# Substitutions in a minibinder against RsfS

The starting design was a helical minibinder of 93 residues, set against ribosomal silencing factor RsfS from Natranaerobius.

Target sequence: MQDSLQLAKNIAKKLDDKKGKDIVLLKVKDITLIADYFVIVTGTSTTHIQSLAENLISSLKEEDDFSPLHKEGLAEGNWILLDYDSVLVHIFLEDTREFYNLERLWGEAEEITL

Starting design: MSYMGFLMIIFVVFLPILKAKTKEEFLELADEMKEALREAPDDPRLPKRVIRNLDRYIKKKEKDPDVDEEKLELLKELKDDLEEIYEERFGNQ

Co-folded model of the target and the binder:
Amino acid sequence: MQDSLQLAKNIAKKLDDKKGKDIVLLKVKDITLIADYFVIVTGTSTTHIQSLAENLISSLKEEDDFSPLHKEGLAEGNWILLDYDSVLVHIFLEDTREFYNLERLWGEAEEITL
Amino acid sequence: MSYMGFLMIIFVVFLPILKAKTKEEFLELADEMKEALREAPDDPRLPKRVIRNLDRYIKKKEKDPDVDEEKLELLKELKDDLEEIYEERFGNQ
């Protein structure tokens, strides 16, 4: 089984390959109980963030036979959550990301350099 | 409550629990986490993850020579309470 950091980095690379913007990887292990890492990315449109999510889901299914435990926000296309157990992927439109600013809420988290 | 709502509550309360300066402060914050589990979505996987990750944290801290022993014991009590709530909600599934 791929460790959680390796999974998070793989997810970040796949989002980057599909032109995800401003990708941030936060280590949240030991400061929250919901995941080991957040991967946060911005897309340019509702269609783009939906495509980022769908391409990521398909890629991890094809390569690792790994599907998300939960998907939320896909139809609305403002903030999409993909739950990969140890990694939570947050795909935002830019204005929605600025409004919620998860990085500032989690000021104790280490940002992993990609 | 919603899946995302549950994640946000757990996300925001755990670090303050770890930073609590008094037992009373700890218990108030712990109670928020317990209520979140009582009202969690009908998907047992997310509460189970929360308990698993708390157990992992406790086990890591048991090996830390500088650990606050009182807080470690309170965390163990919290885990026991969360397991009881989990069994009440999901034990027949």

Binder helix 1 ran from the target's strands, where Y3 and M4 rested, along the loop containing target I31, T32, L33 and I34. Helix 3 met the same loop and formed salt bridges with nearby aspartates. Below, residues belong to the binder unless marked as the target's.

All structures and binding outcomes here were predicted by computer rather than measured. Each mutant was compared with the best design so far, called the parent sequence.

## L15M

The L15M mutant was predicted to bind about as well as the parent sequence. In helix 1, leucine had touched target I31 and E108, whereas methionine touched target I31 and W106. Either hydrophobic side chain seemed acceptable, and leucine stayed.

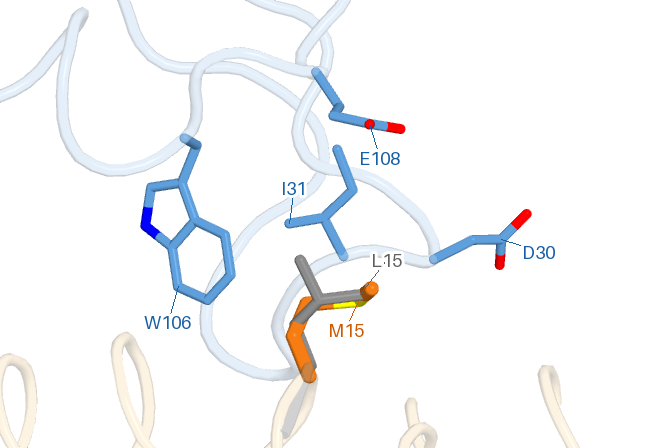
L15M near target I31, W106 and E108, with the old side chain gray, the new one orange and target residues blue. Dashes in these pictures mark polar contacts in a single prediction; the text counts only contacts that most of the models share.

## F11A

With F11A, predicted affinity improved. The helix 1 phenylalanine had lain against target T32, I34, F38 and W106. Alanine still reached target I34 and W106, and its backbone gained a hydrogen bond to target T32. Removing the ring may have let the helix settle more comfortably against the loop. This mutant became the parent sequence.

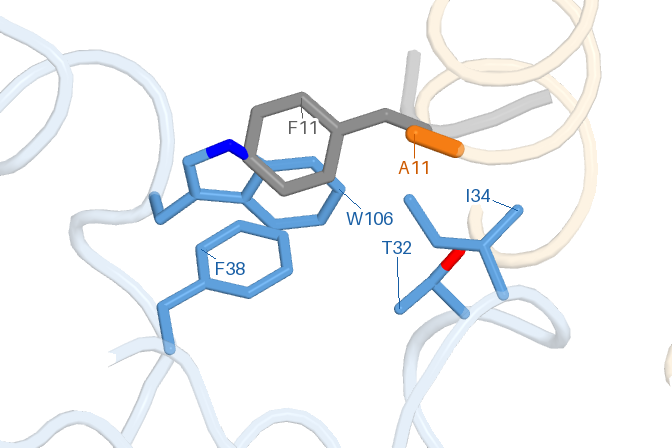
F11A beside target T32, I34, F38 and W106.

## F14L

Against F14L, the parent sequence held the predicted advantage. The helix 1 ring had covered target I31, T32 and L33, but leucine found no lasting contact. Neighbors rearranged: the backbone hydrogen bond to target T32 passed from A11 to I10, A11 left target I34, and M8 and V12 met target W79 and L105, respectively. The ring may therefore help position the helix.

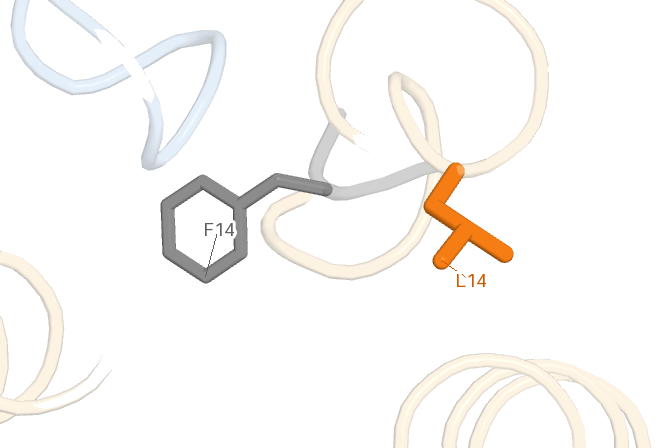
F14L, with the old binder laid onto the new pose and no target residue close enough to draw.

## R49D, V50D and N53F

This mutant was predicted to bind far worse, and it could not be placed reliably on the target. In helix 3, R49 had formed salt bridges with target D83 and D85 and a hydrogen bond to the backbone of target I34. V50 and N53 had held target L33, the latter also bonding to its backbone. New carboxylates probably suited this acidic and hydrophobic surface poorly, although the individual effects were not separated.

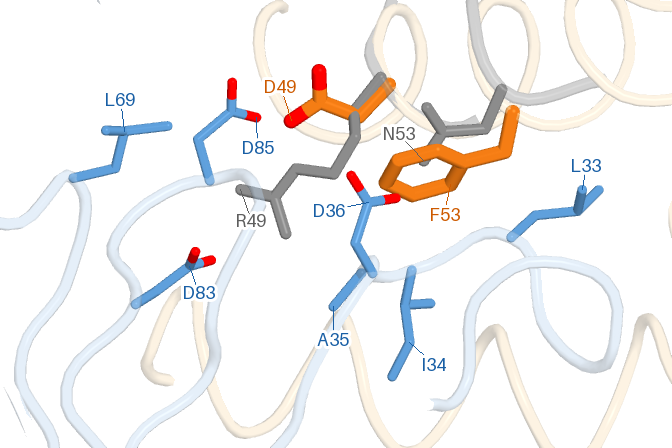
R49D and N53F, laid onto the earlier pose near target L33, I34, D83 and D85.

## Y3H, A11Y and L54F

Predicted affinity fell sharply with Y3H, A11Y and L54F. In helix 1, H3 kept target H70 but lost the hydrogen bond to target D83, while Y11 reached target F38 and gave up the backbone bond to target T32. In helix 3, F54 still touched target L33, but R45 and R56 no longer rested against target L69 and K29, respectively. Renewed bulk at position 11 and the lost hydrogen bonds were all plausible causes.

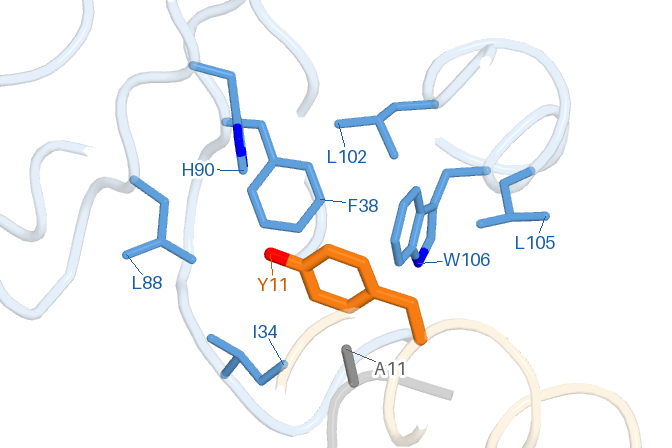
A11Y among target I34, F38, L105 and W106.

## V13I, L18R and A40G

The predicted advantage went to the mutant carrying V13I, L18R and A40G. In helix 1, L18 had only grazed target D30, whereas arginine lay against target I31 and formed a salt bridge with target E108. Position 13 in that helix and loop position 40 made no steady contact before or after. L15 gained target W106, and A11 exchanged its hydrogen bond to target T32 for packing. Arginine's long, charged side chain offered the likeliest explanation, but it was not tested alone. All three substitutions were carried forward.

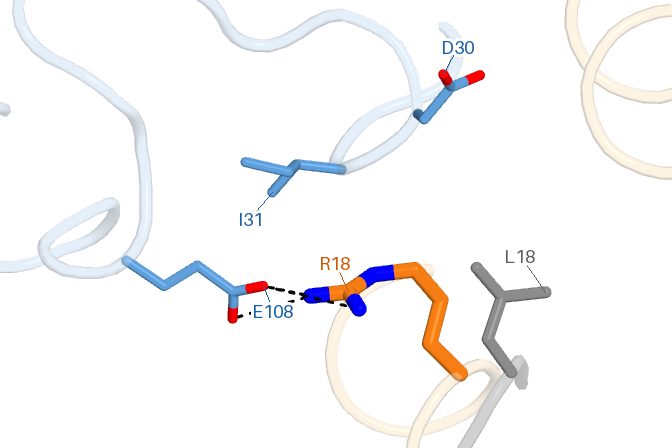
L18R beside target D30, I31 and E108.

## R49Y

The R49Y mutant was expected to bind far worse, and no dependable arrangement of the complex emerged. Tyrosine lacks the charge with which arginine had paired with target D83 and D85, and it probably could not reproduce the bond to the backbone of target I34. This single substitution pointed to R49 as an anchor for helix 3.

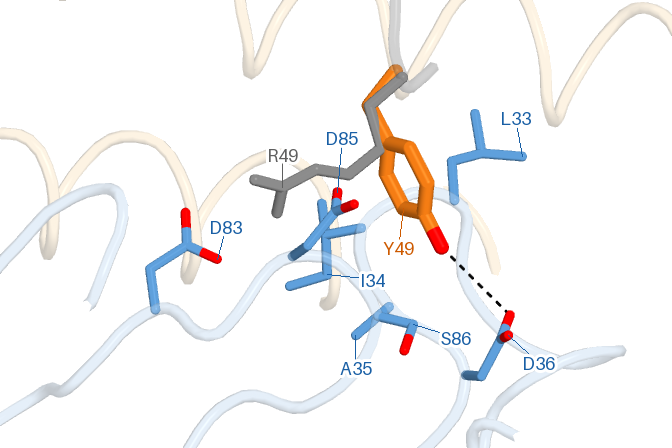
R49Y near target I34, D83 and D85.

## E32Q

Predicted affinity was retained with E32Q. Neither side chain at this helix 2 position made lasting contact with the target, so the charge apparently mattered little. The parent sequence was kept.

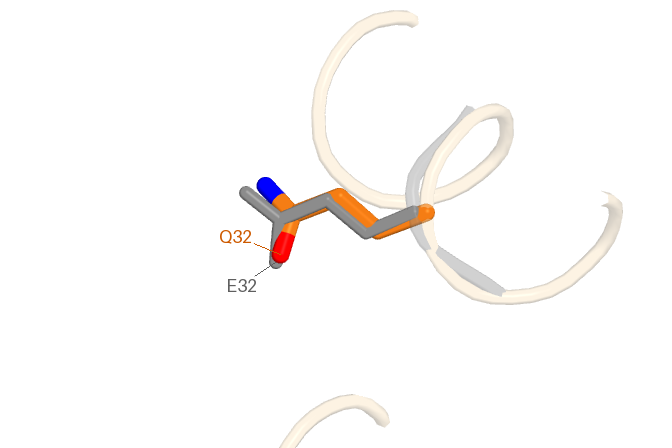
E32Q, with no target residue near enough to draw.

## F14L with I13, R18 and G40 present

Compared with F14L, the updated parent sequence had a large predicted advantage. This time leucine kept the contacts with target I31, T32 and L33. However, A11 lost target T32, and L15 replaced R18 against target I31. Leucine presumably covered the loop less well than the broad aromatic ring, despite touching the same residues.

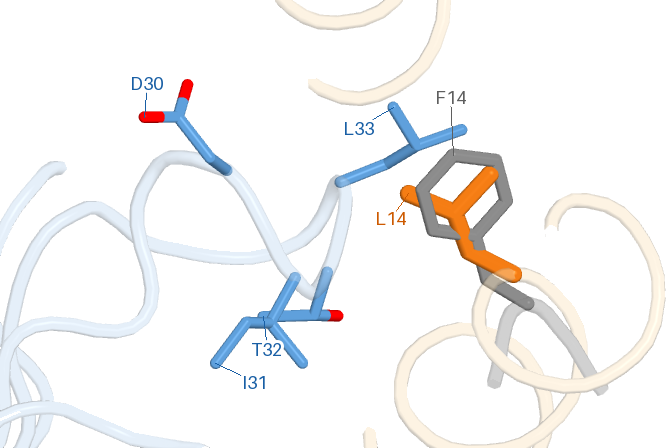
F14L against target I31, T32 and L33.

## P16M, A20S and K60M

This mutant and the parent sequence were predicted to bind about equally. Position 16 in helix 1 and loop position 20 remained without steady target contacts. In helix 3, M60 rested against target D30 where lysine had made a salt bridge, and elsewhere R18 gained a hydrogen bond to the backbone of target I31. None of the substitutions was adopted.

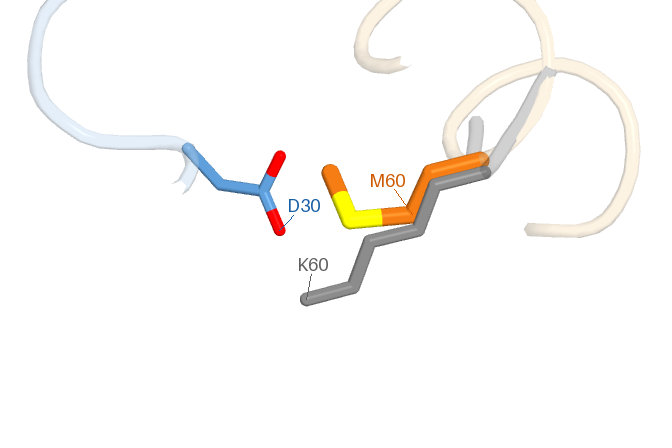
K60M of the triple mutant beside target D30.

## K60M

K60M alone left predicted affinity about the same and was not kept. Simple packing again replaced the salt bridge to target D30, suggesting that this ion pair contributed little.

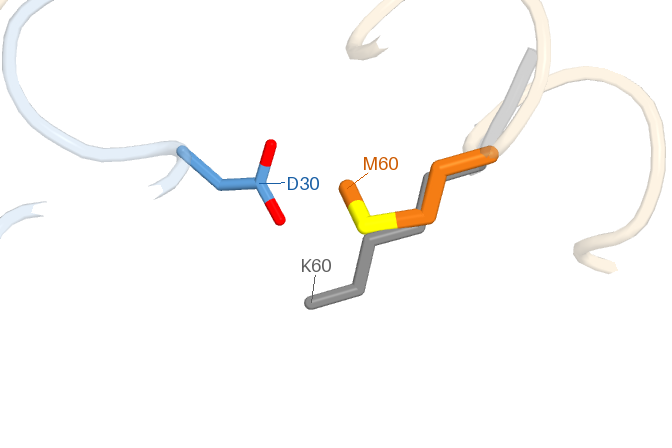
K60M beside target D30.

## F14Y, R49W and R52K

The prediction strongly favored the parent sequence over this mutant, whose placement was uncertain. Y14 added a hydroxyl to the ring that had covered the target loop, K52 shortened a salt-bridge partner of target D85, and W49 removed the charge facing target D83 and D85. Given R49Y, losing R49 may have been enough.

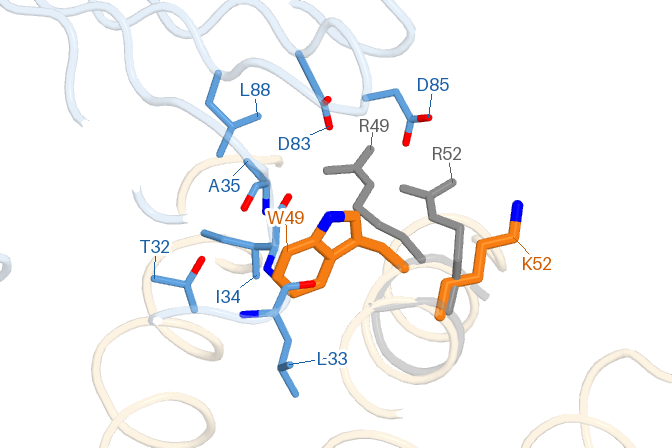
R49W and R52K, laid onto the earlier pose near target I34, D83 and D85.

## L15M, M33Y and R49W

This mutant was predicted to bind far more weakly and yielded no trustworthy pose. L15 had touched target W106, and M33 in helix 2 had touched target L33. Because L15M had been tolerated in the starting design, suspicion fell mainly on the loss of R49's salt bridges, although the bulkier Y33 could have contributed.

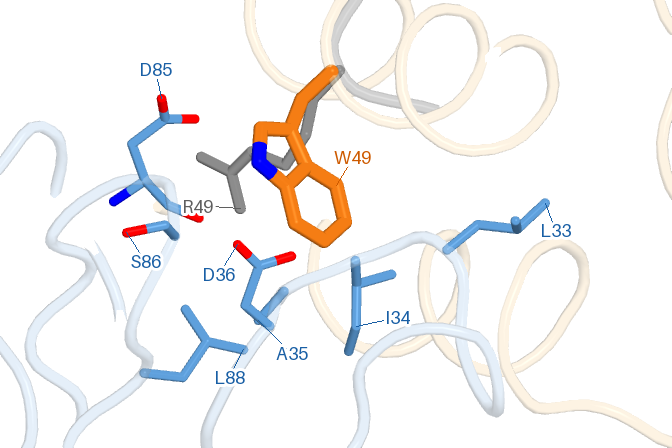
R49W, laid onto the earlier pose beside target L33, I34 and D85.

## Y3W, R45E and R49Q

Computed affinity dropped steeply with Y3W, R45E and R49Q, and the new contacts could not be assigned. Y3 had hydrogen-bonded to target D83, and R45 in helix 3 to the backbone of target L69. Glutamine at position 49 could offer hydrogen bonds but no salt bridges, while E45 brought negative charge toward an acidic surface. Any of the three might have mattered.

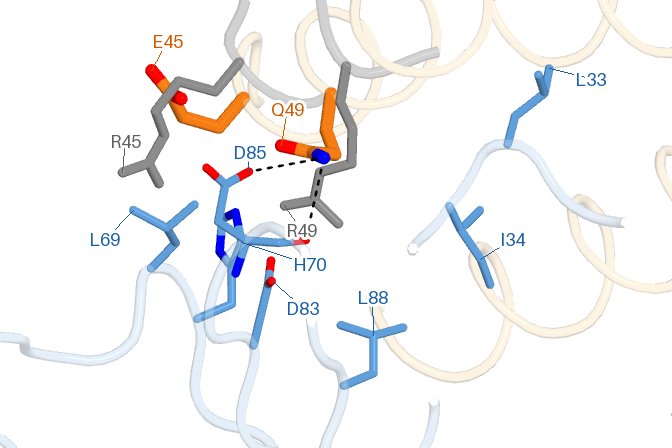
R49Q and R45E near target L69, H70, D83 and D85.

## A20S

A20S tied with the parent sequence in predicted binding and was not adopted. The loop residue had no steady target partner in either form. I10 gained contact with target L33, and R18 bonded to the backbone of target I31, without evident benefit.

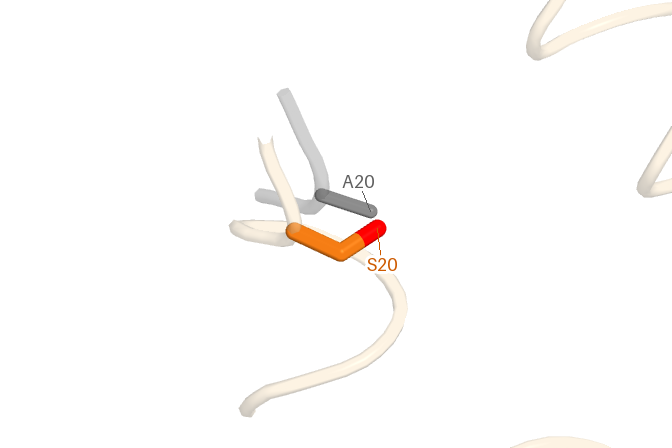
A20S, with no target residue within drawing distance.

## A11V, R49Q and V50I

This mutant was predicted to bind much worse, with no reliable placement. V11 added bulk where alanine had fitted against target T32, I34 and W106, and I50 enlarged a side chain facing target L33. Crowding may have compounded the loss of R49, but the effects could not be separated.

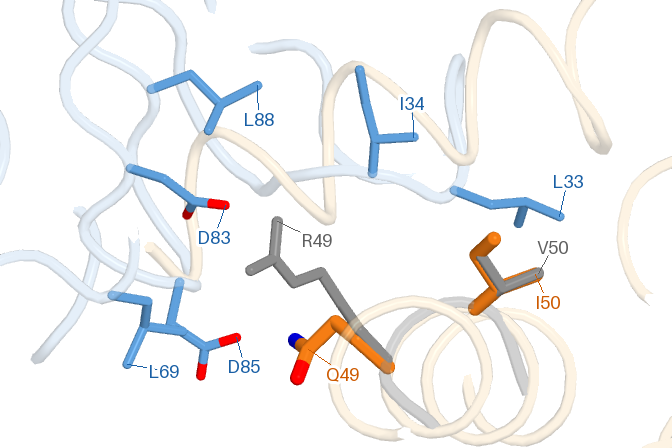
R49Q and V50I, laid onto the earlier pose near target L33, I34, D83 and D85.

## M8K

M8K diminished predicted affinity. The helix 1 methionine had rested on target W106, whereas lysine found no steady partner. M4 also lost target W79, F14 lost target I31, and A11 no longer packed against target T32. New hydrogen bonds, from A11 to target T32 and from R18 to target I31, apparently did not repay the lost hydrophobic contact.

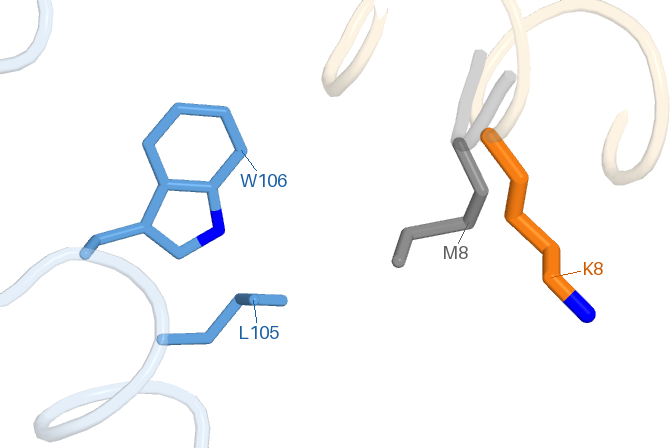
M8K beside target L105 and W106.

## K19H

K19H and the parent sequence were about level in predicted binding. The helix 1 lysine had formed a salt bridge with target E108, which histidine only brushed. R18 also paired with that glutamate, perhaps making K19 dispensable. The parent sequence was unchanged.

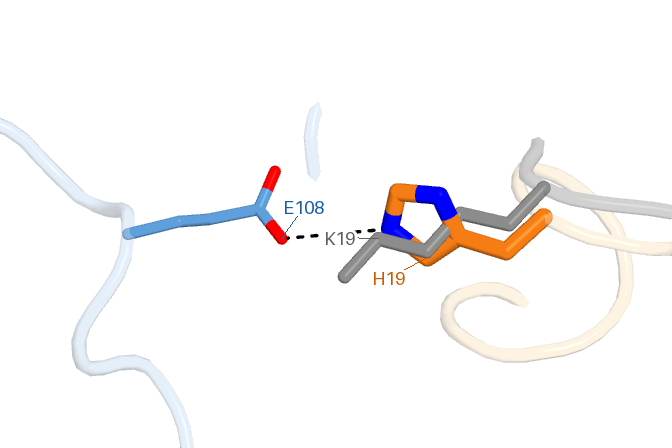
K19H beside target E108.

## The final design and what RsfS favors

The best design carried F11A, V13I, L18R and A40G. It was predicted to bind far better than the start, with a confidently modelled interface.

Final sequence: MSYMGFLMIIAVIFLPIRKAKTKEEFLELADEMKEALREGPDDPRLPKRVIRNLDRYIKKKEKDPDVDEEKLELLKELKDDLEEIYEERFGNQ

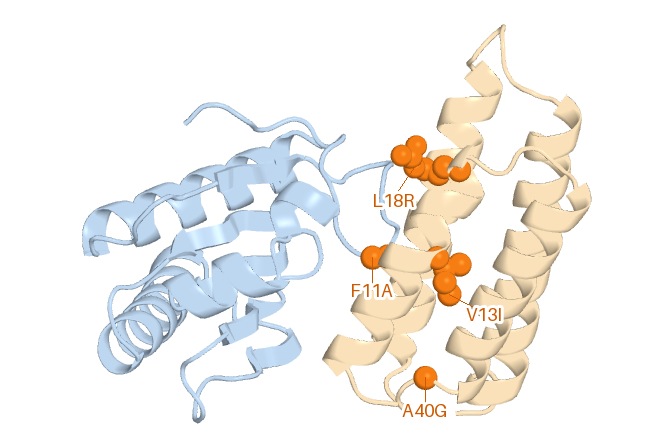
The final complex, with the target pale blue, the binder pale orange and side chains that differ from the start as orange spheres.

On helix 3, the predictions favor arginine at position 49, where it joins target D83, D85 and the backbone of target I34. Every mutant lacking it fared far worse, although only tyrosine was tested alone.

On helix 1, they favor a small alanine at 11, phenylalanine at 14 over the target loop, and hydrophobic methionine at 8 against target W106. Arginine at 18, reaching target E108, and tyrosine at 3, bonding to target D83, also appear useful, but that evidence came from combined substitutions. The salt bridges of K19 and K60 seem optional, and positions 15, 20 and 32 tolerated conservative changes.

The predictions argue against replacing R49, placing a large ring at 11, reducing F14 to leucine or putting lysine at 8.